Shaping a minibinder for a DUF3368 domain

How can a small protein cover greasy side chains that lie among charged ones? That is the problem posed by this site on a DUF3368 domain-containing protein from Euryarchaeota, where helices display leucines and isoleucines beside glutamates, lysines and an arginine. Hiding hydrocarbon from water is generally favorable, while taking water away from a charge has a cost.

The target sequence is: MVSDSGPLIALSKIGKLYVLRDLFGEVLIPRAVWVEVVEKGRGKPGSDEVRNAGWIRVVDVKDRLGVEILEREIERGEAEAIVLAKELGASLLLLDEKIPRIIAKSLGIKVTGSLAVLFIAKKKGLIDEDLDSLLKELRRKGVYFSDKVVEALKEMYSKT

The starting design, a helical minibinder of 75 residues, is: DNNSVGRALEKFLSLMRSGERKLVIKALKVLKELIRVMAKDEISEKDQRRIRSLRKYLKSQGMPVSEDDVRKLIN

Backbone model:
């Protein structure tokens, strides 16, 4: 799977980055995501966690024109993640922001988000903590998501 | 990629290669705004007029985008 910066930072803020390894094994990130989280984010959540994660691999994007087009309207890390996922035929792309998710879906890329990862991990017994408590912690640490998204995920995962 | 949004994006790439940078910049902004307005929780009558205008612009540039395709992607 390929990931953008936001999900790595969000999961790191609540000490749950390891969940990505447990669910997906190796996670691929473009260079711009590494630079944003590890280098520019030094001293902030995600920097040490991603730097020390042997299961996160940096892969450079080849289609620089595709990145140039997208980064005019979305963040560079998002643009590189979408282009990389397309180049690799990635089975899944981890994105949280609405417009980038819609762009990725329009290109035939399957997309998931940080909250969905938490719900799946909780259902699989990978998380001990109460999920509502983790969601409150994310909001307290500045991660935005609507109540509608939370309600939709609760309904989706309540049946199983 | 049978989705009209995806086809528009592929056309942007082709136009960039041919040197149509100003057109691609504007068309991408129009597409992004179309998606943003359609993704609102409540869509007013003013929003509906804006959607029609943005789609008309994209169609005029050879990049028709259907409302149904956008709605499928928003979920």
């Amino acid at each position: 799977m390929v990931s953008d910066s936001g999900p790595l930072i969000a999961l790191s803020k609540i000490g749950k980055l390891y969940v990505l390894r447990d669910l997906f094994g190796e996670v691929l990130i473009p260079r711009a995501v590494w630079v944003e989280v590890v280098e520019k984010g030094r001293g902030k959540p995600g920097s040490d966690e991603v730097r020390n994660a042997g299961w996160i691999r940096v892969v450079d994007v080849k289609d620089r024109l595709g990145v140039e087009i997208l980064e005019r309207e979305i963040e560079r890390g998002e643009a590189e993640a979408i282009v990389l996922a397309k180049e690799l035929g990635a089975s899944l792309l981890l994105l949280d922001e609405k417009i980038p998710r819609i762009i990725a879906k329009s290109l035939g890329i399957k997309v998931t988000g940080s909250l969905a990862v938490l719900f799946i991990a909780k259902k699989k017994g990978l998380i001990d903590e109460d999920l509502d408590s983790l969601l409150k912690e994310l909001r307290r640490k500045g991660v935005y998501f609507s109540d509608k998204v939370v309600e939709a995920l609760k309904e989706m995962y309540s049946k199983t | 990629d049978n989705n009209s949004v995806g086809r528009a994006l592929e056309k942007f790439l082709s136009l960039m290669r041919s040197g149509e940078r100003k057109l691609v910049i504007k068309a991408l902004k129009v597409l992004k705004e179309l998606i943003r307005v359609m993704a609102k929780d409540e869509i007013s009558e003013k929003d509906q007029r804006r959607i029609r205008s943005l789609r008309k612009y994209l169609k005029s540039q050879g990049m028709p985008v259907s409302e149904d395709d956008v709605r499928k992607l928003i979920n």

All structures and outcomes here are computed, so statements about binding describe the predicted quality of an interface that no experiment has tested. Each variant makes one substitution in the reference, the best binder design up to that point, and is compared with it.

1. Leu28, in the binder's second helix, rests against target Ile69 and Glu73. What happens when Leu28Asn puts a polar amide there? The substitution is predicted to weaken binding greatly. No reliable bound arrangement emerges, so there are no new contacts to describe. The starting design seems to depend on this leucine's packing, and it remains the reference.

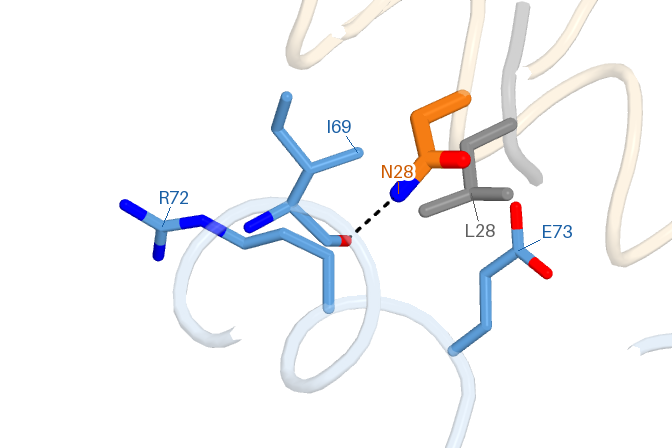
Leu28Asn is shown with the old side chain in gray, the new one in orange, and target Ile69, Arg72 and Glu73 in blue. These views use one predicted model apiece and draw its polar contacts as dashes; the text counts only contacts that most of the models share.

2. One turn along, binder Lys32 lies against target Glu73, forms a salt bridge with it and hydrogen bonds to its backbone. How does Lys32Val fare? Predicted binding is much stronger, and this variant becomes the reference. Valine keeps only the packing against Glu73, and a salt bridge from binder Asp41 to target Lys148 also disappears. The contacts alone do not explain the gain, but a compact nonpolar group may be cheaper to bury here than a flexible, charged one.

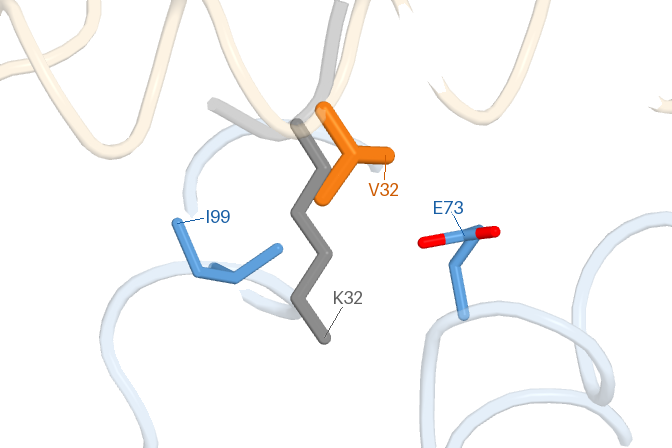
Lys32Val is shown with target Glu73 and Ile99.

3. Asn2, in the binder's opening loop, has no lasting contact with the target. Does Asn2Thr make a difference? Predicted binding stays about the same. Threonine finds no steady partner either, which probably explains the indifference, and Asn2 is retained.

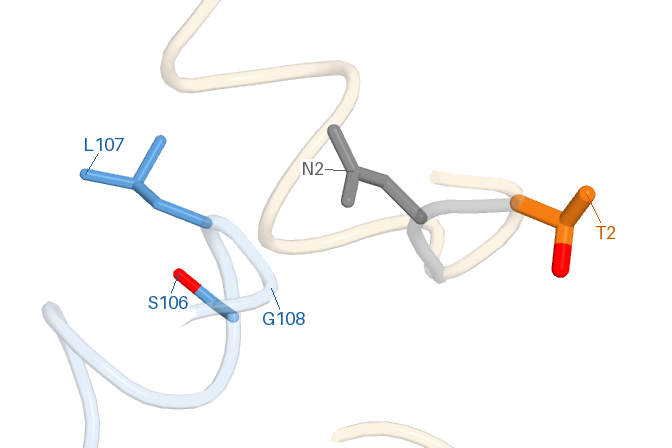
Asn2Thr appears with target Ser106, Leu107 and Gly108.

4. In the reference, Leu13 of the binder's first helix touches target Ile69. What does an aromatic ring do here, in Leu13Phe? It is predicted to strengthen binding and is carried forward. Phe13 reaches target Gly66, Ile69, Leu70, Lys86 and Leu107, while binder Leu9 gains contact with target Ile103 and binder Glu10 with target Leu107. The broad ring probably fills a largely nonpolar space that leucine only partly occupies.

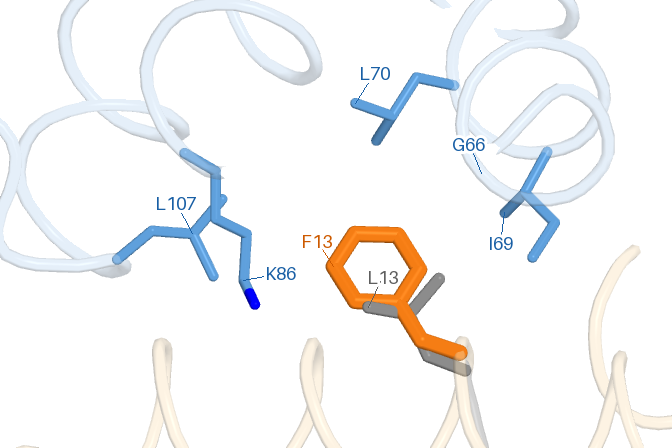
Leu13Phe is drawn among target Gly66, Ile69, Leu70, Lys86 and Leu107.

5. Binder Val5, early in the first helix, sits against target Ser106. What comes of adding a carbon through Val5Leu? Binding is predicted to weaken, so valine stays. Leucine touches the same serine and nothing new. The cause is not evident from the contacts, though the longer side chain may fit awkwardly against this small polar residue.

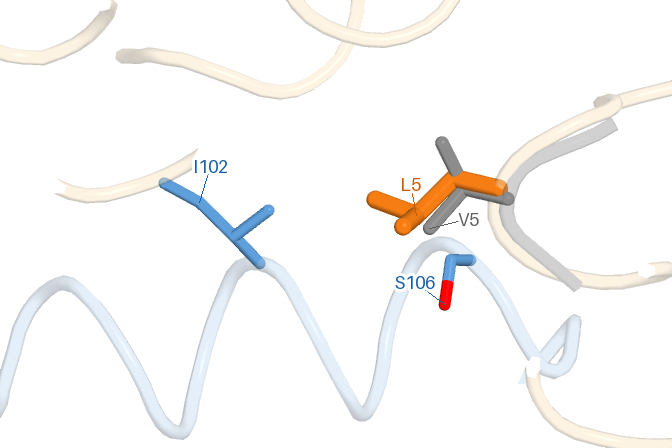
Val5Leu is shown beside target Ile102 and Ser106.

6. Binder Phe13 spans target Gly66, Ile69, Leu70, Lys86 and Leu107. How does the interface respond to Phe13Asp? The prediction is weaker binding, and the reference keeps its ring. Aspartate loses that packing and lies near the like charge of target Asp63, while binder Glu10 lets go of target Lys86 and Leu107. New contacts from binder Phe12 to target Ile69 and from binder Ala39 to target Lys98 apparently cannot make up for the lost cover and likely repulsion.

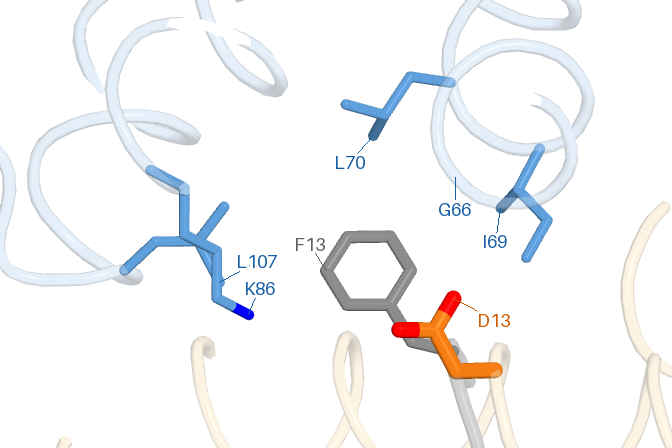
Phe13Asp appears among target Gly66, Ile69, Leu70, Lys86 and Leu107.

7. Ile35, in the binder's second helix, meets target Ile99 and Ile102. Does trimming one carbon with Ile35Val matter? The substitution is predicted to weaken binding and is set aside. Valine still touches both isoleucines, so the difference may lie in how snugly the shorter side chain fills the space beside them.

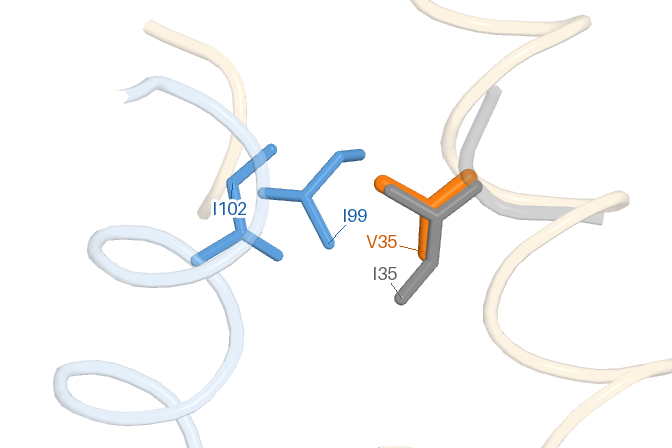
Ile35Val is drawn with target Ile99 and Ile102.

8. Leu73, in the binder's fourth helix, lies across target Ile102, Lys105 and Ser106. What follows when Leu73Glu brings an acid near that lysine? Predicted binding weakens sharply, and leucine is kept. The glutamate touches Ser106 and has a backbone hydrogen bond to Lys105, but it forms no salt bridge and loses the packing on Ile102 and Lys105. Uncovering that hydrocarbon probably outweighs a new contact between binder Leu28 and target Leu70.

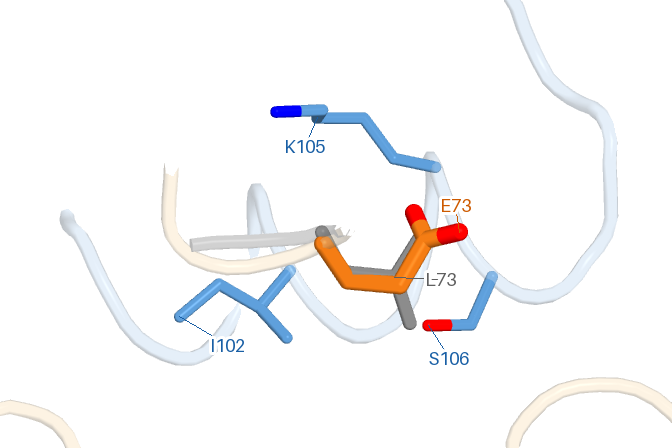
Leu73Glu is shown with target Ile102, Lys105 and Ser106.

9. Binder Glu10, in the first helix, forms a salt bridge with target Lys86 and touches target Leu107. What is the effect of removing its charge with Glu10Met? Little changes in predicted binding, so Glu10 stays. Methionine leans on Lys86, while binder Phe13 loses contact with both of those target residues. The salt bridge may be worth little overall, as is common for charge pairs that compete with water.

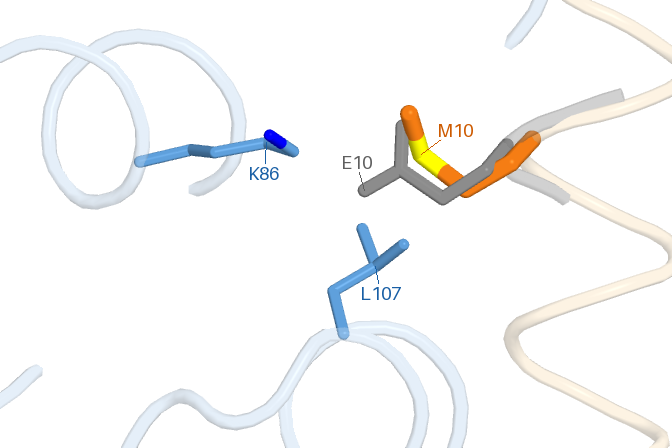
Glu10Met appears beside target Lys86 and Leu107.

10. Arg17, late in the binder's first helix, grazes target Leu65. What if Arg17Ala removes most of the side chain? Predicted binding is essentially unchanged, and the reference stands. Alanine brushes Leu65 just as lightly, suggesting that arginine's length and charge add little here.

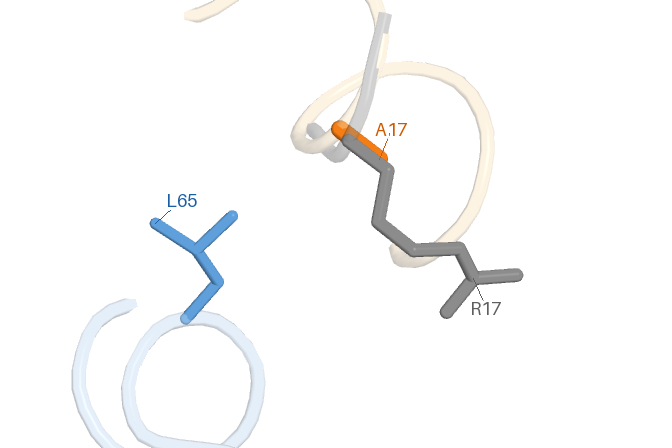
Arg17Ala is drawn with target Leu65.

11. Binder Val32 rests on target Glu73. How does Val32Ala, with a smaller residue that favors helices, compare? It is predicted to weaken binding greatly, and valine remains. Alanine still touches Glu73, which gains a salt bridge from binder Arg36, while binder Phe13 loses contact with target Lys86. Since valine outperforms both lysine and alanine, this position probably needs moderate nonpolar bulk, and removing the charge is not enough.

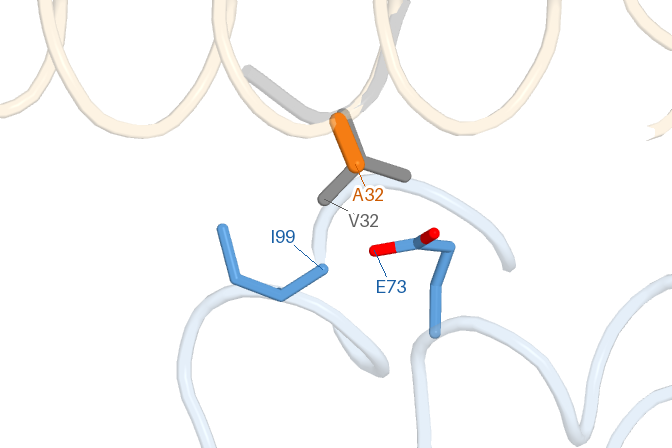
Val32Ala is shown with target Glu73 and Ile99.

12. Binder Arg21, in the second helix, forms a salt bridge with target Glu68 but also sits near the like charge of target Arg72. Which way does Arg21Asn tip the balance? Binding is predicted to weaken, so arginine is retained. Asparagine makes no steady target contact, and binder Phe13 again parts from target Lys86. The attraction to Glu68 seems to be worth more than relief from Arg72.

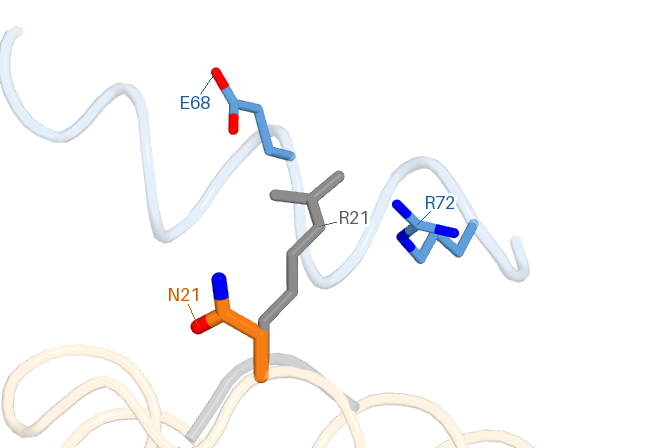
Arg21Asn appears with target Glu68 and Arg72.

13. Ala39, toward the far end of the binder's second helix, only just reaches target Lys98. What does Ala39Glu do beside this positive charge? It leaves predicted binding about level and is not adopted. Glutamate lies against the lysine without forming a salt bridge, and the added contact may merely repay the cost of restraining a flexible side chain.

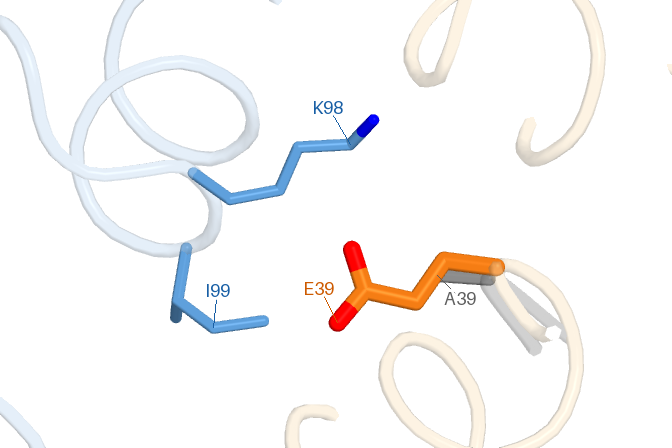
Ala39Glu is drawn beside target Lys98 and Ile99.

14. Binder Ile35 presses its branched side chain against target Ile99 and Ile102. How does the longer, unbranched chain of Ile35Met perform? The two are predicted to bind about equally, so isoleucine stays. Methionine keeps both partners and adds target Ile103, with its flexibility perhaps offsetting the extra reach. Taken with the valine result, this suggests that sufficient nonpolar volume matters more than exact shape.

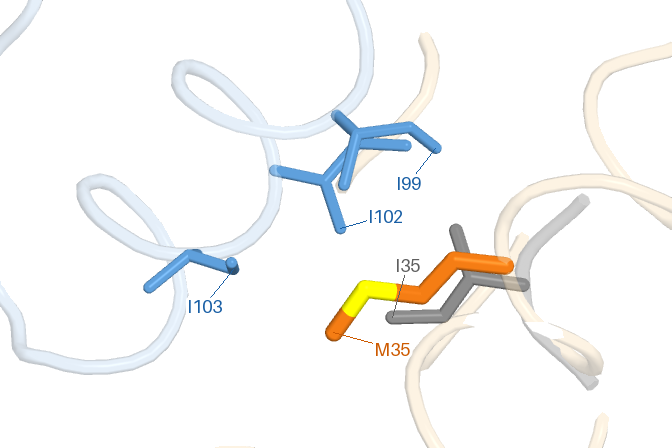
Ile35Met is shown with target Ile99, Ile102 and Ile103.

15. Asn75, at the binder's C terminus, makes glancing contact with target Lys105. Does lengthening it through Asn75Gln alter anything? No appreciable change in binding is predicted, and asparagine is kept. Gln75 has a backbone hydrogen bond to Lys105, but such a bond at a presumably mobile chain end may count for little.

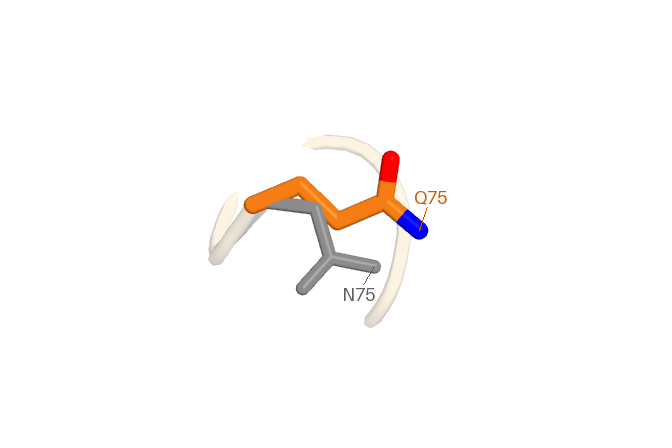
Asn75Gln is shown with no target residue near enough to be drawn.

16. Binder Leu9, in the first helix, nestles against target Ile103 and Leu107. What happens with the polar ring of Leu9His? A large loss of binding is predicted, and leucine remains. Histidine touches both residues and hydrogen bonds to target Ser106, and binder Ala39 gains a backbone hydrogen bond to target Lys98. However, binder Glu10 loses target Leu107 and binder Phe13 loses target Leu70. The ring is probably costly to bury on this greasy patch and may disturb its neighbors.

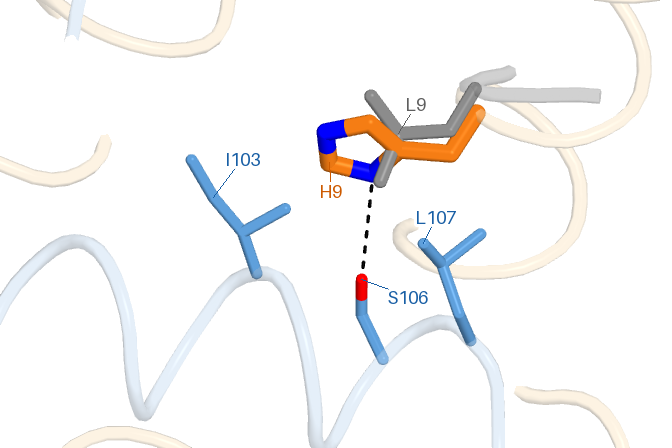
Leu9His appears with target Ile103, Ser106 and Leu107.

17. Asp1, at the binder's N terminus, has no steady partner on the target. What results from Asp1Ser? The substitution is predicted to strengthen binding and joins the reference. Serine lightly brushes target Ser106 and Gly108, and binder Asn3 now settles against Ser106. A small neutral residue may let this loop approach the target more easily than a strongly hydrated acid does.

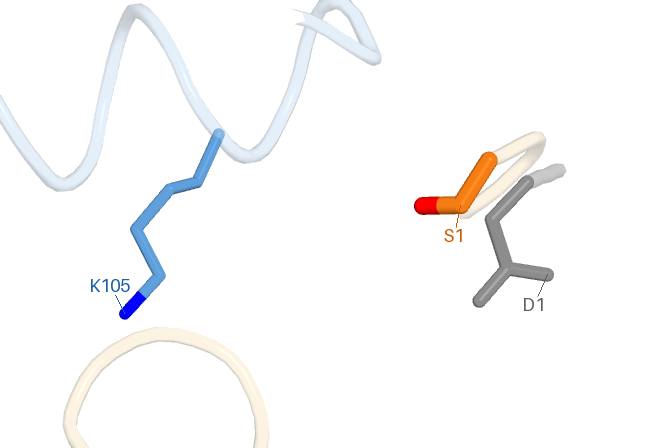
Asp1Ser is drawn with target Lys105.

18. Binder Leu28 still rests against target Ile69 and Glu73. How does Leu28Asn fare in the present reference? This time it is predicted to strengthen binding, and it is kept. Asparagine touches Ile69 and hydrogen bonds to its backbone, although binder Leu9 loses target Ile103 and binder Ile35 loses target Ile99. Ser1, Phe13 and Val32 may together hold the binder steadily enough for the amide to find its partner, but no variant isolates which of them causes the reversal.

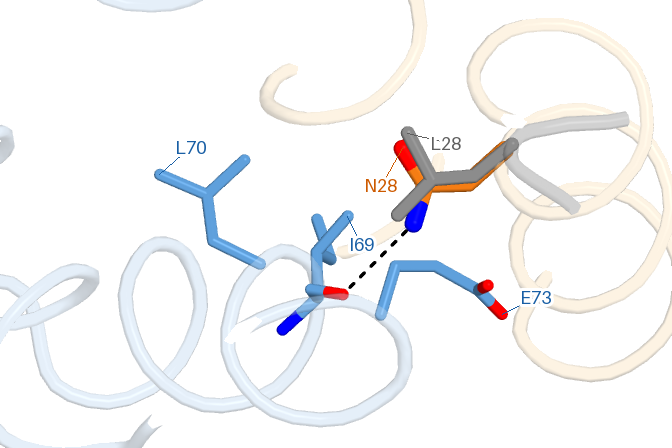
Leu28Asn is shown with target Ile69, Leu70 and Glu73.

The best design overall combines Asp1Ser, Leu13Phe, Leu28Asn and Lys32Val. Its interface is modelled with confidence, and it is predicted to bind much more strongly than the starting design.

Its sequence is: SNNSVGRALEKFFSLMRSGERKLVIKANKVLVELIRVMAKDEISEKDQRRIRSLRKYLKSQGMPVSEDDVRKLIN

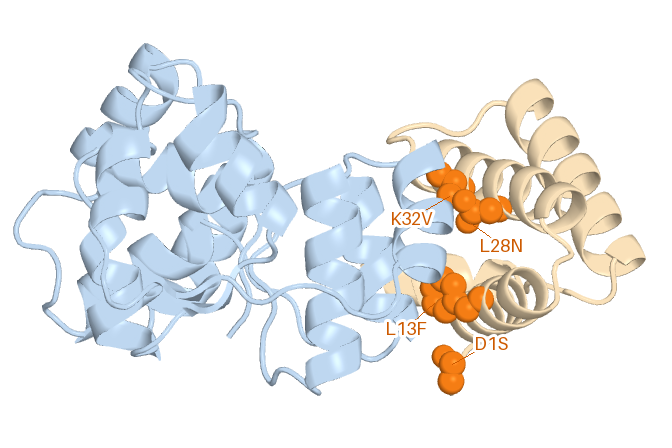
The whole final complex is shown with the target in pale blue, the binder in pale orange and the side chains that differ from the start as orange spheres.

What does this target want from a binder? The predictions favor well-fitted nonpolar side chains over its hydrophobic surface: an aromatic ring at binder position 13 against target Ile69, Leu70 and Leu107, leucine at 9 against target Leu107, and leucine at 73 against target Ile102. They also favor particular sizes, with valine at binder positions 5 and 32 and isoleucine or methionine at 35.

Among polar residues, the predictions favor binder Arg21 paired with target Glu68, and serine over aspartate at binder position 1 near target Ser106. Asparagine at binder position 28 is favored with the other three substitutions present, but strongly disfavored alone. Binder positions 2, 10, 17, 39 and 75 are indifferent to the replacements tried.

The predictions argue against polar or charged groups at binder positions 9, 13 and 73, lysine or alanine at 32, a smaller side chain at 35 and a larger one at 5. Where a new hydrogen bond comes at the expense of well-fitted nonpolar packing, they usually favor keeping the packing.